# Designing a minibinder against an acyl-CoA thioesterase

The target is an acyl-CoA thioesterase from a Clostridiaceae bacterium.

Target sequence: MNNETKIAKYIHKVQYYETDQMQIVHHSNYFRFYEEARTAFMESVGLNYDVLEKHGIIIPVTSVSSDYIGVGLYPHELEIQSTIVKYTGVRMTVRYKVYDLMTGELINKGESNHAFVNKEFKPFAMQKEFPEYHQRFLDYTVTPDE

Starting binder sequence: GYSDKEVKRYMKNAERELIKAGANPETVEDRLKRARDYYHRKREEIDEEQAEENVEEILGKMLGSPDVPGYEEAREAMLDFIRAVLNQ

Here is the predicted structure of the unmutated complex.
């Protein structure tokens, strides 16, 4: 299985209320697009947040960043690609690329960092307590091309 | 209408003409694959006038200026490609 098969694709239709002026997507909404895409990715691979939380696996966002390369436009459709680029059992990094589907342009890149904690918000051993979930996160984490 | 094989030929021609006109050869193929999928999905909603307007916007993003050498050849190749997808 190569890294290309580990890229999740999510399509978001820009809504008018997401824009500020001249139908341009307000920069803050990219964080919401990342969350929508990441949630869809996790569901597609059997790592649903609600199920994980019922088992006591809580994955808070610890930081998020965005690089604004071009502009998103109403009423275009955007493809948000999500990739888990690092997973250690205690931390996870997800990277995002946003394409305007009508033009093919790469308009935005982002990254979010996450911690794995229990219901008391304390670290725990994912590999030890949830070996099957741990392996699934590993299976969907990209590997460097060397 | 057009077969997958015919659309692929139009796509390769558009790729060639875009690269000649200055498009980034590392990204053009992926952009055209995304366009194929998008325009196929939208084929009942996009008419000829809209396709022409969209191609001009695509060329603006990929090539920057209509004054670059090879622009008209790239434009015609893109239109042929998009039309083939819309009529698949």
């Amino acid at each position: 299985m190569n890294n290309e098969t580990k890229i999740a694709k999510y399509i978001h239709k820009v809504q008018y209320y997401e824009t500020d002026q001249m139908q341009i997507v307000h920069h803050s909404n990219y964080f919401r697009f990342y969350e929508e895409a990441r949630t869809a990715f996790m569901e597609s691979v059997g790592l649903n947040y609600d199920v994980l939380e019922k088992h006591g696996i809580i994955i808070p966002v610890t930081s998020v960043s965005s690089d604004y390369i071009g502009v998103g436009l109403y009423p275009h459709e955007l493809e948000i690609q999500s990739t888990i680029v690092k997973y250690t059992g205690v931390r996870m990094t997800v990277r995002y690329k946003v394409y305007d589907l009508m033009t093919g342009e790469l308009i935005n890149k982002g990254e979010s960092n996450h911690a794995f904690v229990n219901k008391e918000f304390k670290p725990f051993a994912m590999q030890k307590e949830f070996p099957e979930y741990h392996q699934r996160f590993l299976d969907y984490t990209v590997t460097p091309d060397e | 209408g057009y077969s997958d094989k015919e659309v692929k030929r139009y796509m390769k021609n558009a790729e060639r003409e875009l690269i000649k006109a200055g498009a980034n050869p590392e990204t053009v193929e992926d952009r055209l694959k995304r366009a194929r999928d998008y325009y196929h999905r939208k084929r009942e909603e996009i008419d000829e006038e809209q396709a022409e307007e969209n191609v001009e916007e695509i060329l603006g993003k990929m090539l920057g200026s209509p004054d670059v050498p090879g622009y008209e050849e790239a434009r015609e190749a893109m239109l042929d490609f998009i039309r083939a997808v819309l009529n698949q």

All structures and binding outcomes here are computed predictions, not measurements.

## Mutant 1

R31→N + Y38→R is predicted to weaken binding, so the starting sequence remains the working design. On binder helix 2, R31 lies against target G104 and E105, and Y38 against target L101 and M102. The mutant cannot be placed reliably, but asparagine may lack the reach, and arginine may suit those hydrophobic residues less than a ring does.

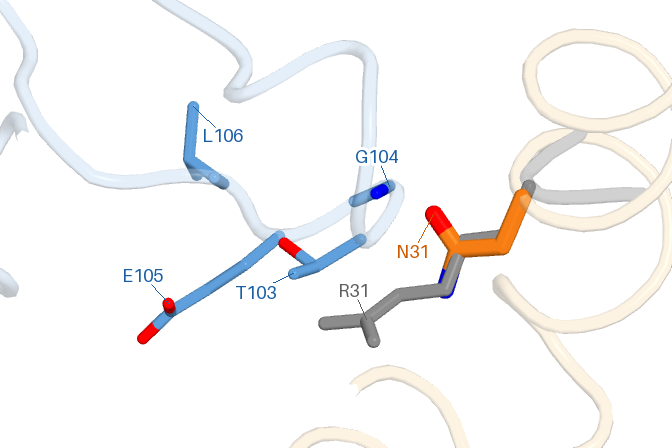
R31→N overlaid on the earlier pose, with the old side chain gray, the new one orange, and target T103, G104, E105 and L106 blue. Each close-up shows one of several predicted models, with close polar atoms joined by dashes; the discussion ignores those that don't recur across predictions.

## Mutant 2

Y38→S + Y39→V + R41→V is inferior by the score and is dropped. It removes three helix 2 side chains: the ring against target L101 and M102, a hydrogen-bond partner for the M102 backbone, and a salt-bridge partner for target E77. The smaller replacements probably cannot fill these roles, though their placement is uncertain.

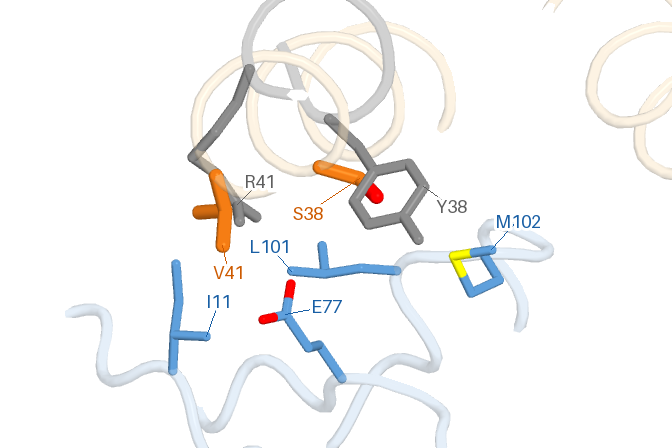
Y38→S + R41→V with target I11, E77, L101 and M102.

## Mutant 3

Y10→F + E26→D + N54→D is expected to hurt and is not kept. Of the original binder residues, only N54 on helix 3 steadily touches the target, at M102. A negative charge beside methionine could be costly, but there is no dependable model of the complex to support this.

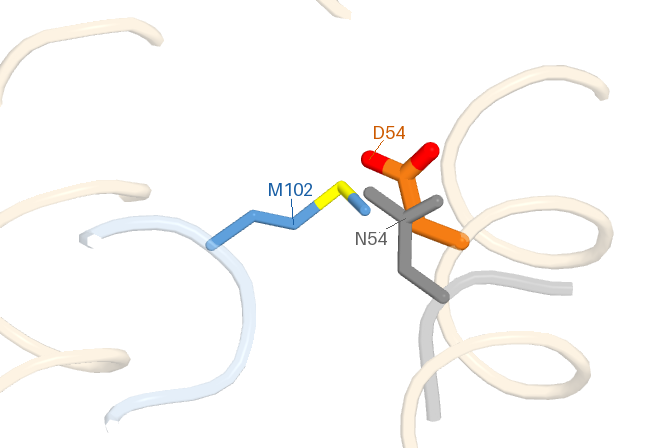
N54→D with target M102.

## Mutant 4

K42→Y + E57→T is predicted to be harmful, leaving the working design unchanged. Binder K42, on helix 2, forms a salt bridge with target E77, while E57, on helix 3, rests against target M102 and T103. The new contacts are unresolved, but tyrosine lacks the positive charge and threonine may be too short.

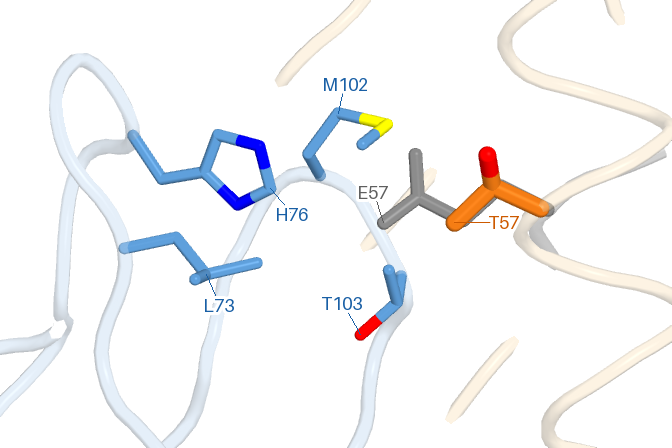
E57→T with target L73, H76, M102 and T103.

## Mutant 5

With R34→T + N54→F, predicted binding weakens, and both edits are discarded. Binder R34, on helix 2, normally lies against target Y99, and binder N54 against target M102. No clear arrangement emerges for the mutant; threonine may fall short of Y99, or phenylalanine may crowd M102.

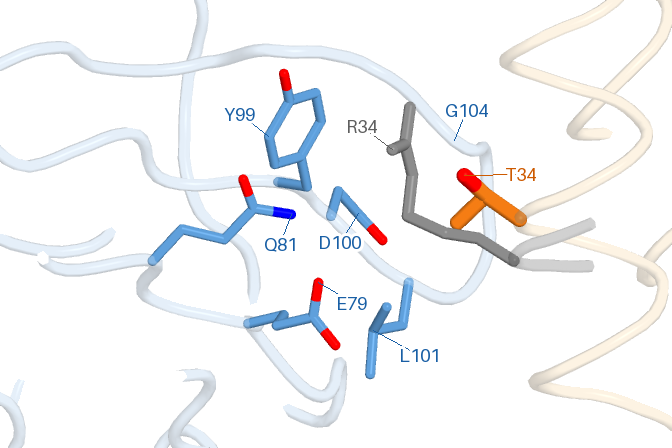
R34→T with target Y99, D100, L101, G104 and nearby residues.

## Mutant 6

Y10→A + A35→I + K61→N is far superior by the score and becomes the working design. On helix 2, I35 reaches target T103, where alanine made no steady contact. On helix 3, N61 still touches T103 and replaces lysine's salt bridge to target E105 with a hydrogen bond. Binder position 10 stays off the interface.

Elsewhere, binder E57 leaves T103 and gains a hydrogen bond to target H76, while binder Y39 loses its bond to the target M102 backbone. A snugger fit around T103 plausibly explains the gain, although no edit is tested alone.

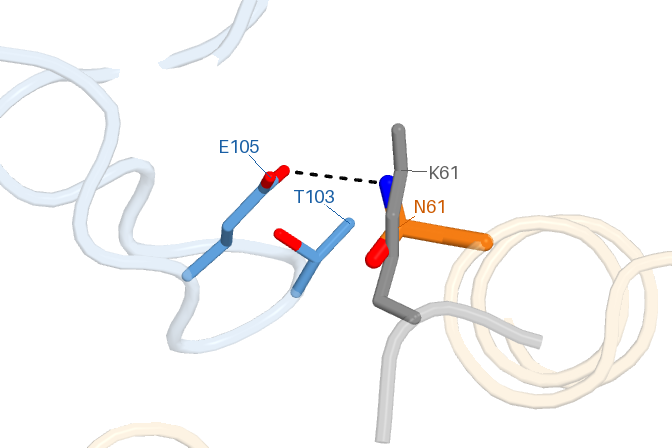
K61→N with target T103 and E105.

## Mutant 7

R31→E + Y38→R + R41→K is predicted to weaken binding greatly and is rejected. In the working design, R31 donates a hydrogen bond to the backbone of target T103 and lies beside target E105. Glutamate cannot donate that bond and may repel E105. The binder also loses its Y38 ring and alters a partner of target E77, and without a reliable pose these effects remain conjecture.

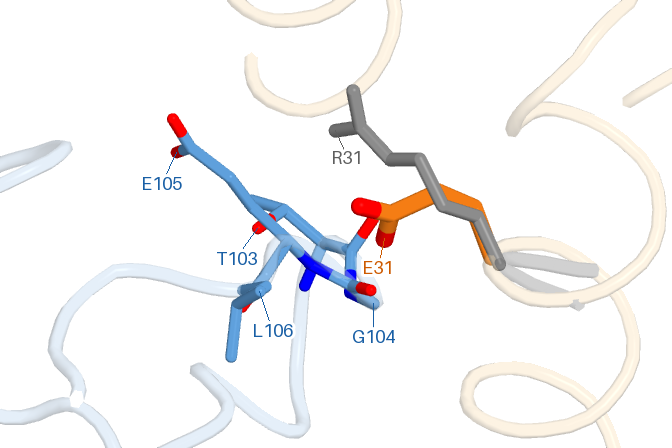
R31→E overlaid on the earlier pose, with target T103, G104, E105 and L106.

## Mutant 8

R41→I + E57→Q + N61→K is inferior by the score and is set aside. Binder I41 loses the salt bridge to target E77. Q57 keeps the hydrogen bond to target H76 but leaves M102, and K61 regains the salt bridge to target E105.

Binder R34 trades its hydrogen bond to the target G104 backbone for one to Y99, while binder Y38 and Y39 gain bonds to target E77 and the M102 backbone, respectively. These additions apparently do not offset the losses.

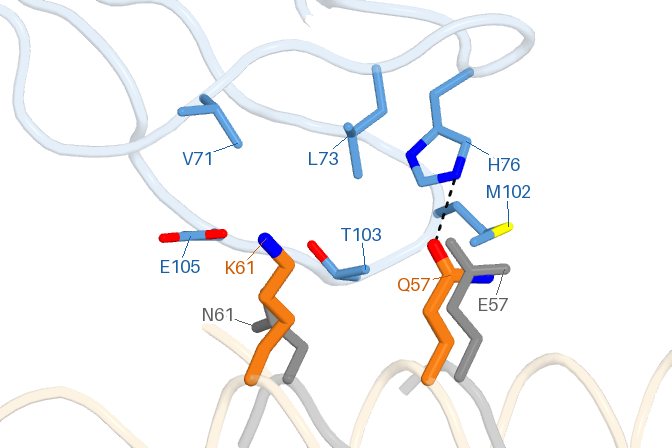
N61→K + E57→Q with target H76, M102, T103, E105 and nearby residues.

## Mutant 9

R31→T + K42→N is expected to hurt badly and is not adopted. Short, neutral side chains replace the arginine spanning target T103 to E105 and the lysine paired with target E77. The binder's placement becomes uncertain, perhaps because this acidic surface calls for both reach and positive charge.

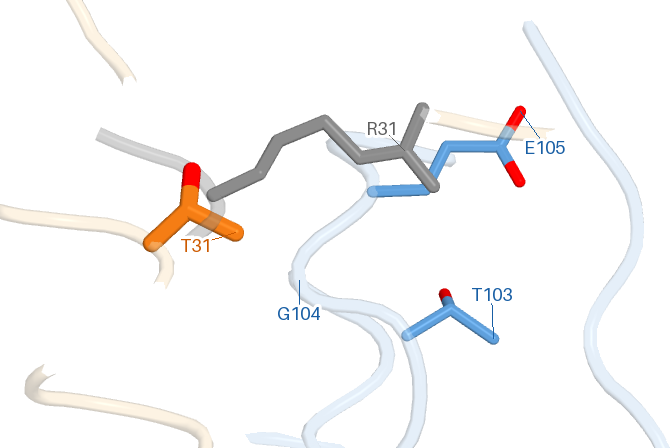
R31→T with target T103, G104 and E105.

## Mutant 10

By the score, Y38→V + N54→I is far inferior, so the working design stands. Both original binder residues touch target M102, and Y38 also meets L101. No trustworthy complex is predicted. Hydrophobicity alone seems insufficient here: valine offers less surface than a ring, and both replacements are β-branched, which may fit poorly.

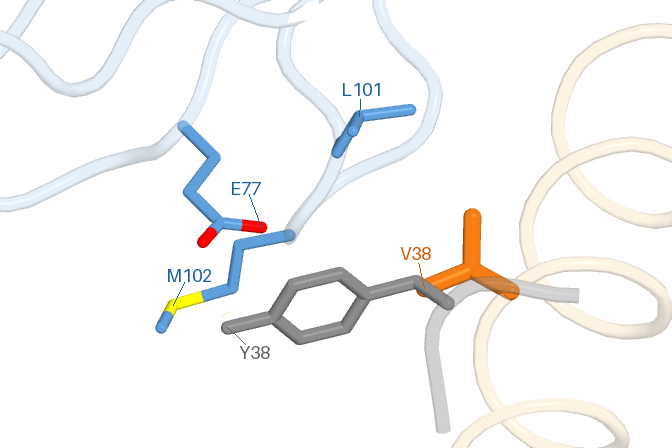
Y38→V with target E77, L101 and M102.

## Mutant 11

Y39→F + E56→K is predicted to strengthen binding, and both edits enter the working design. Binder Y39 only grazes target M102, whereas F39 settles against it, plausibly because a ring without the hydroxyl suits methionine. Position 56 on helix 3 has no steady target contact before or after, though its charge reversal could also contribute.

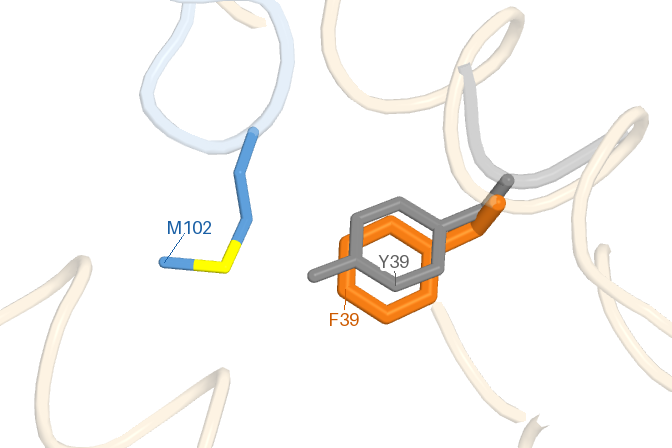
Y39→F with target M102.

## Mutant 12

Y38→P + K42→R + N61→R is predicted to be very harmful and is dropped. Proline removes the ring against target L101 and M102 and probably distorts helix 2. The arginines add bulk where the binder meets target E77, T103 and E105, but the model is too uncertain to show where they go.

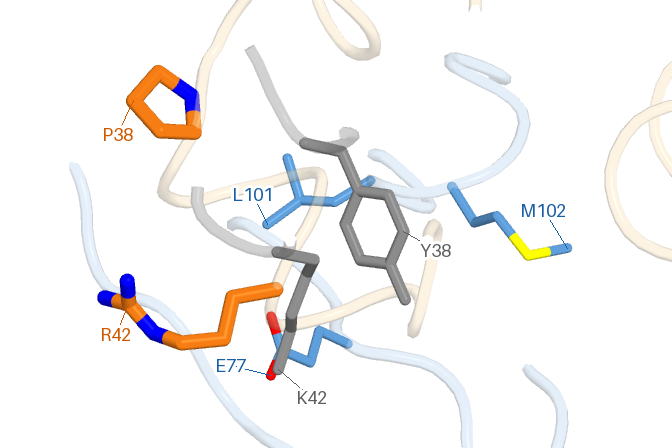
Y38→P + K42→R overlaid on the earlier pose, with target E77, L101 and M102.

## Mutant 13

N24→D + F39→Q + E53→K is expected to help, and all three edits are carried forward. Binder Q39 only brushes target M102, giving up phenylalanine's closer contact, while binder Y38 now also touches target E77. Positions 24, in a binder loop, and 53, on helix 3, remain off the interface. The contacts do not clearly explain the improvement, but they suggest that position 39 need not be aromatic.

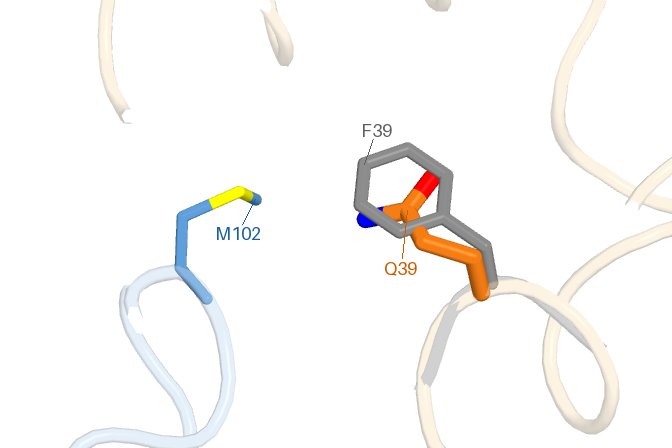
F39→Q with target M102.

## Mutant 14

R31→M + K42→T + E57→D sharply weakens predicted binding and is discarded. Methionine cannot reproduce arginine's hydrogen bond to the target T103 backbone, threonine cannot form a salt bridge with target E77, and aspartate may not reach target H76. These are chemical inferences, since the mutant has no well-defined placement.

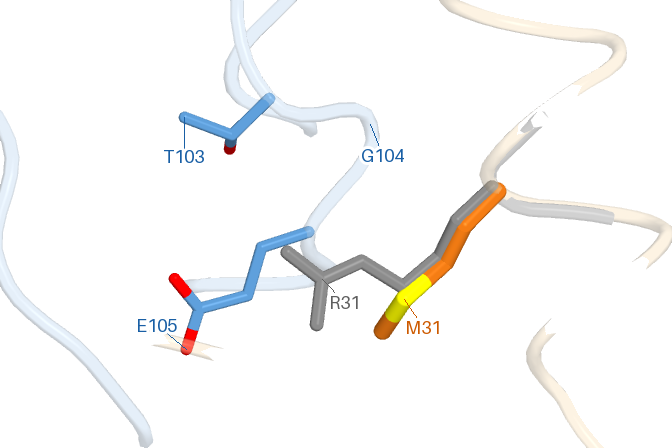
R31→M with target T103, G104 and E105.

## Mutant 15

K8→R + E49→K + N61→K is far inferior by the score and is not kept. Binder K61 still touches target T103, but asparagine's hydrogen bond to target E105 disappears with no salt bridge in its place. Binder positions 8 and 49 have no steady contact in either form. The lost bond may matter, though it hardly explains so large a drop.

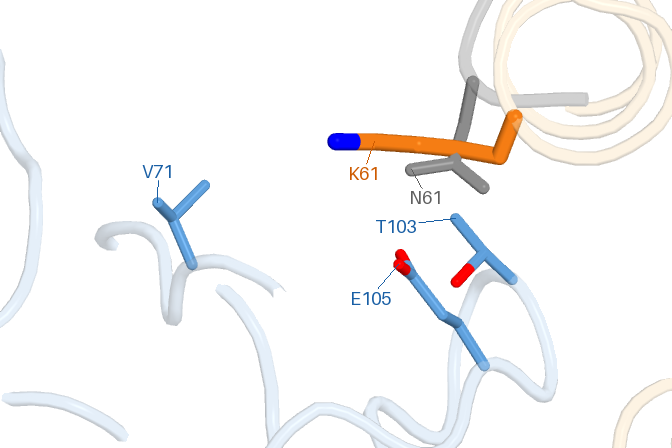
N61→K with target V71, T103 and E105.

## Mutant 16

P25→S + N61→K + V85→I is expected to hurt, and the working design is retained. Here binder K61 touches target T103 and does form the salt bridge to E105, but binder R34 loses its hydrogen bond to the target G104 backbone, as in mutant 8. Binder positions 25 and 85 stay off the interface. Compact asparagine may fit this spot better than lysine, despite lysine's complementary charge.

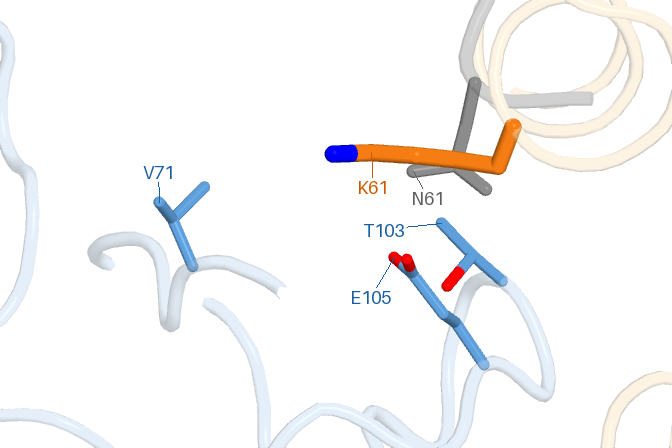
N61→K alongside target V71, T103 and E105.

## Mutant 17

Y38→R + Q39→I + E57→W is predicted to weaken binding greatly and is rejected. Binder R38 still meets target L101 and M102 but no longer E77, and I39 makes no steady contact. Binder W57 spreads over target L73, H76 and M102 without glutamate's hydrogen bond to H76, and binder R34 loses its bond to the target G104 backbone. Added bulk seems a poor substitute for these specific interactions.

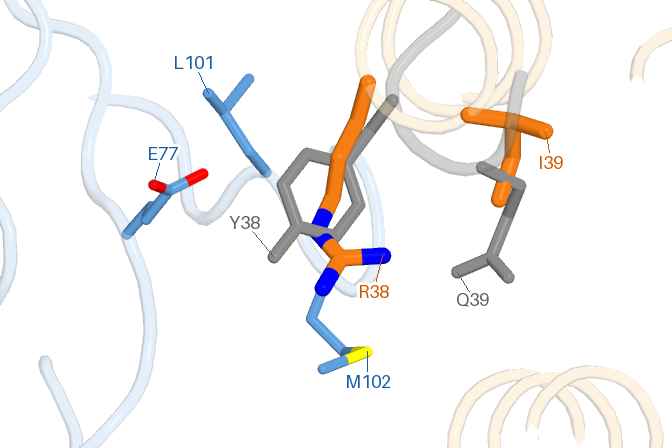
Y38→R + Q39→I with target E77, L101 and M102.

## The final design and what the target favors

Mutant 13 is the best design overall, far superior to the start by the score, with a confidently predicted interface. It carries Y10→A + N24→D + A35→I + Y39→Q + E53→K + E56→K + K61→N.

Final binder sequence: GYSDKEVKRAMKNAERELIKAGADPETVEDRLKRIRDYQHRKREEIDEEQAEKNVKEILGNMLGSPDVPGYEEAREAMLDFIRAVLNQ

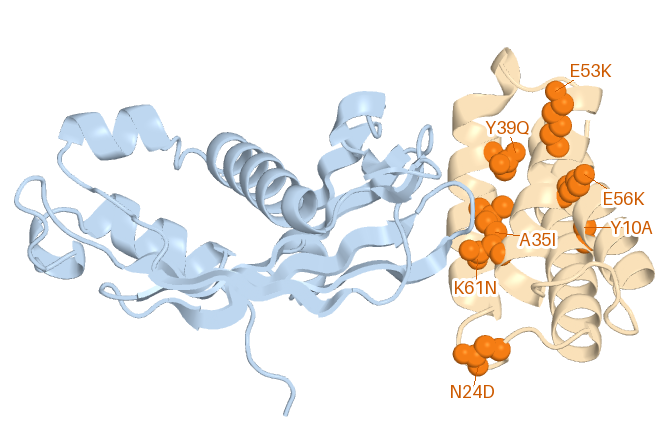
The final complex, with the target pale blue, the binder pale orange and the side chains that differ from the start as orange spheres.

The predictions favor a binder whose helices 2 and 3 hold the target's L101 to T103 loop and its flanking residues. On helix 2, this means long hydrogen-bond donors, R31 and R34, for the target backbone at T103 and G104; hydrophobic I35 against target T103; aromatic Y38 across target E77, L101 and M102; and positively charged R41 and K42 for E77. On helix 3, it means neutral N54 beside target M102, with E57 and N61 hydrogen-bonding to target H76 and E105, respectively. Binder position 39 accommodates either phenylalanine or glutamine.

The predictions disfavor shortening or neutralizing the basic contact residues of helix 2, removing the ring at binder position 38, putting charge or hydrophobic bulk at 54, replacing E57, and placing a long basic side chain at 61. Because every mutant combines edits, these preferences for single positions remain inferences.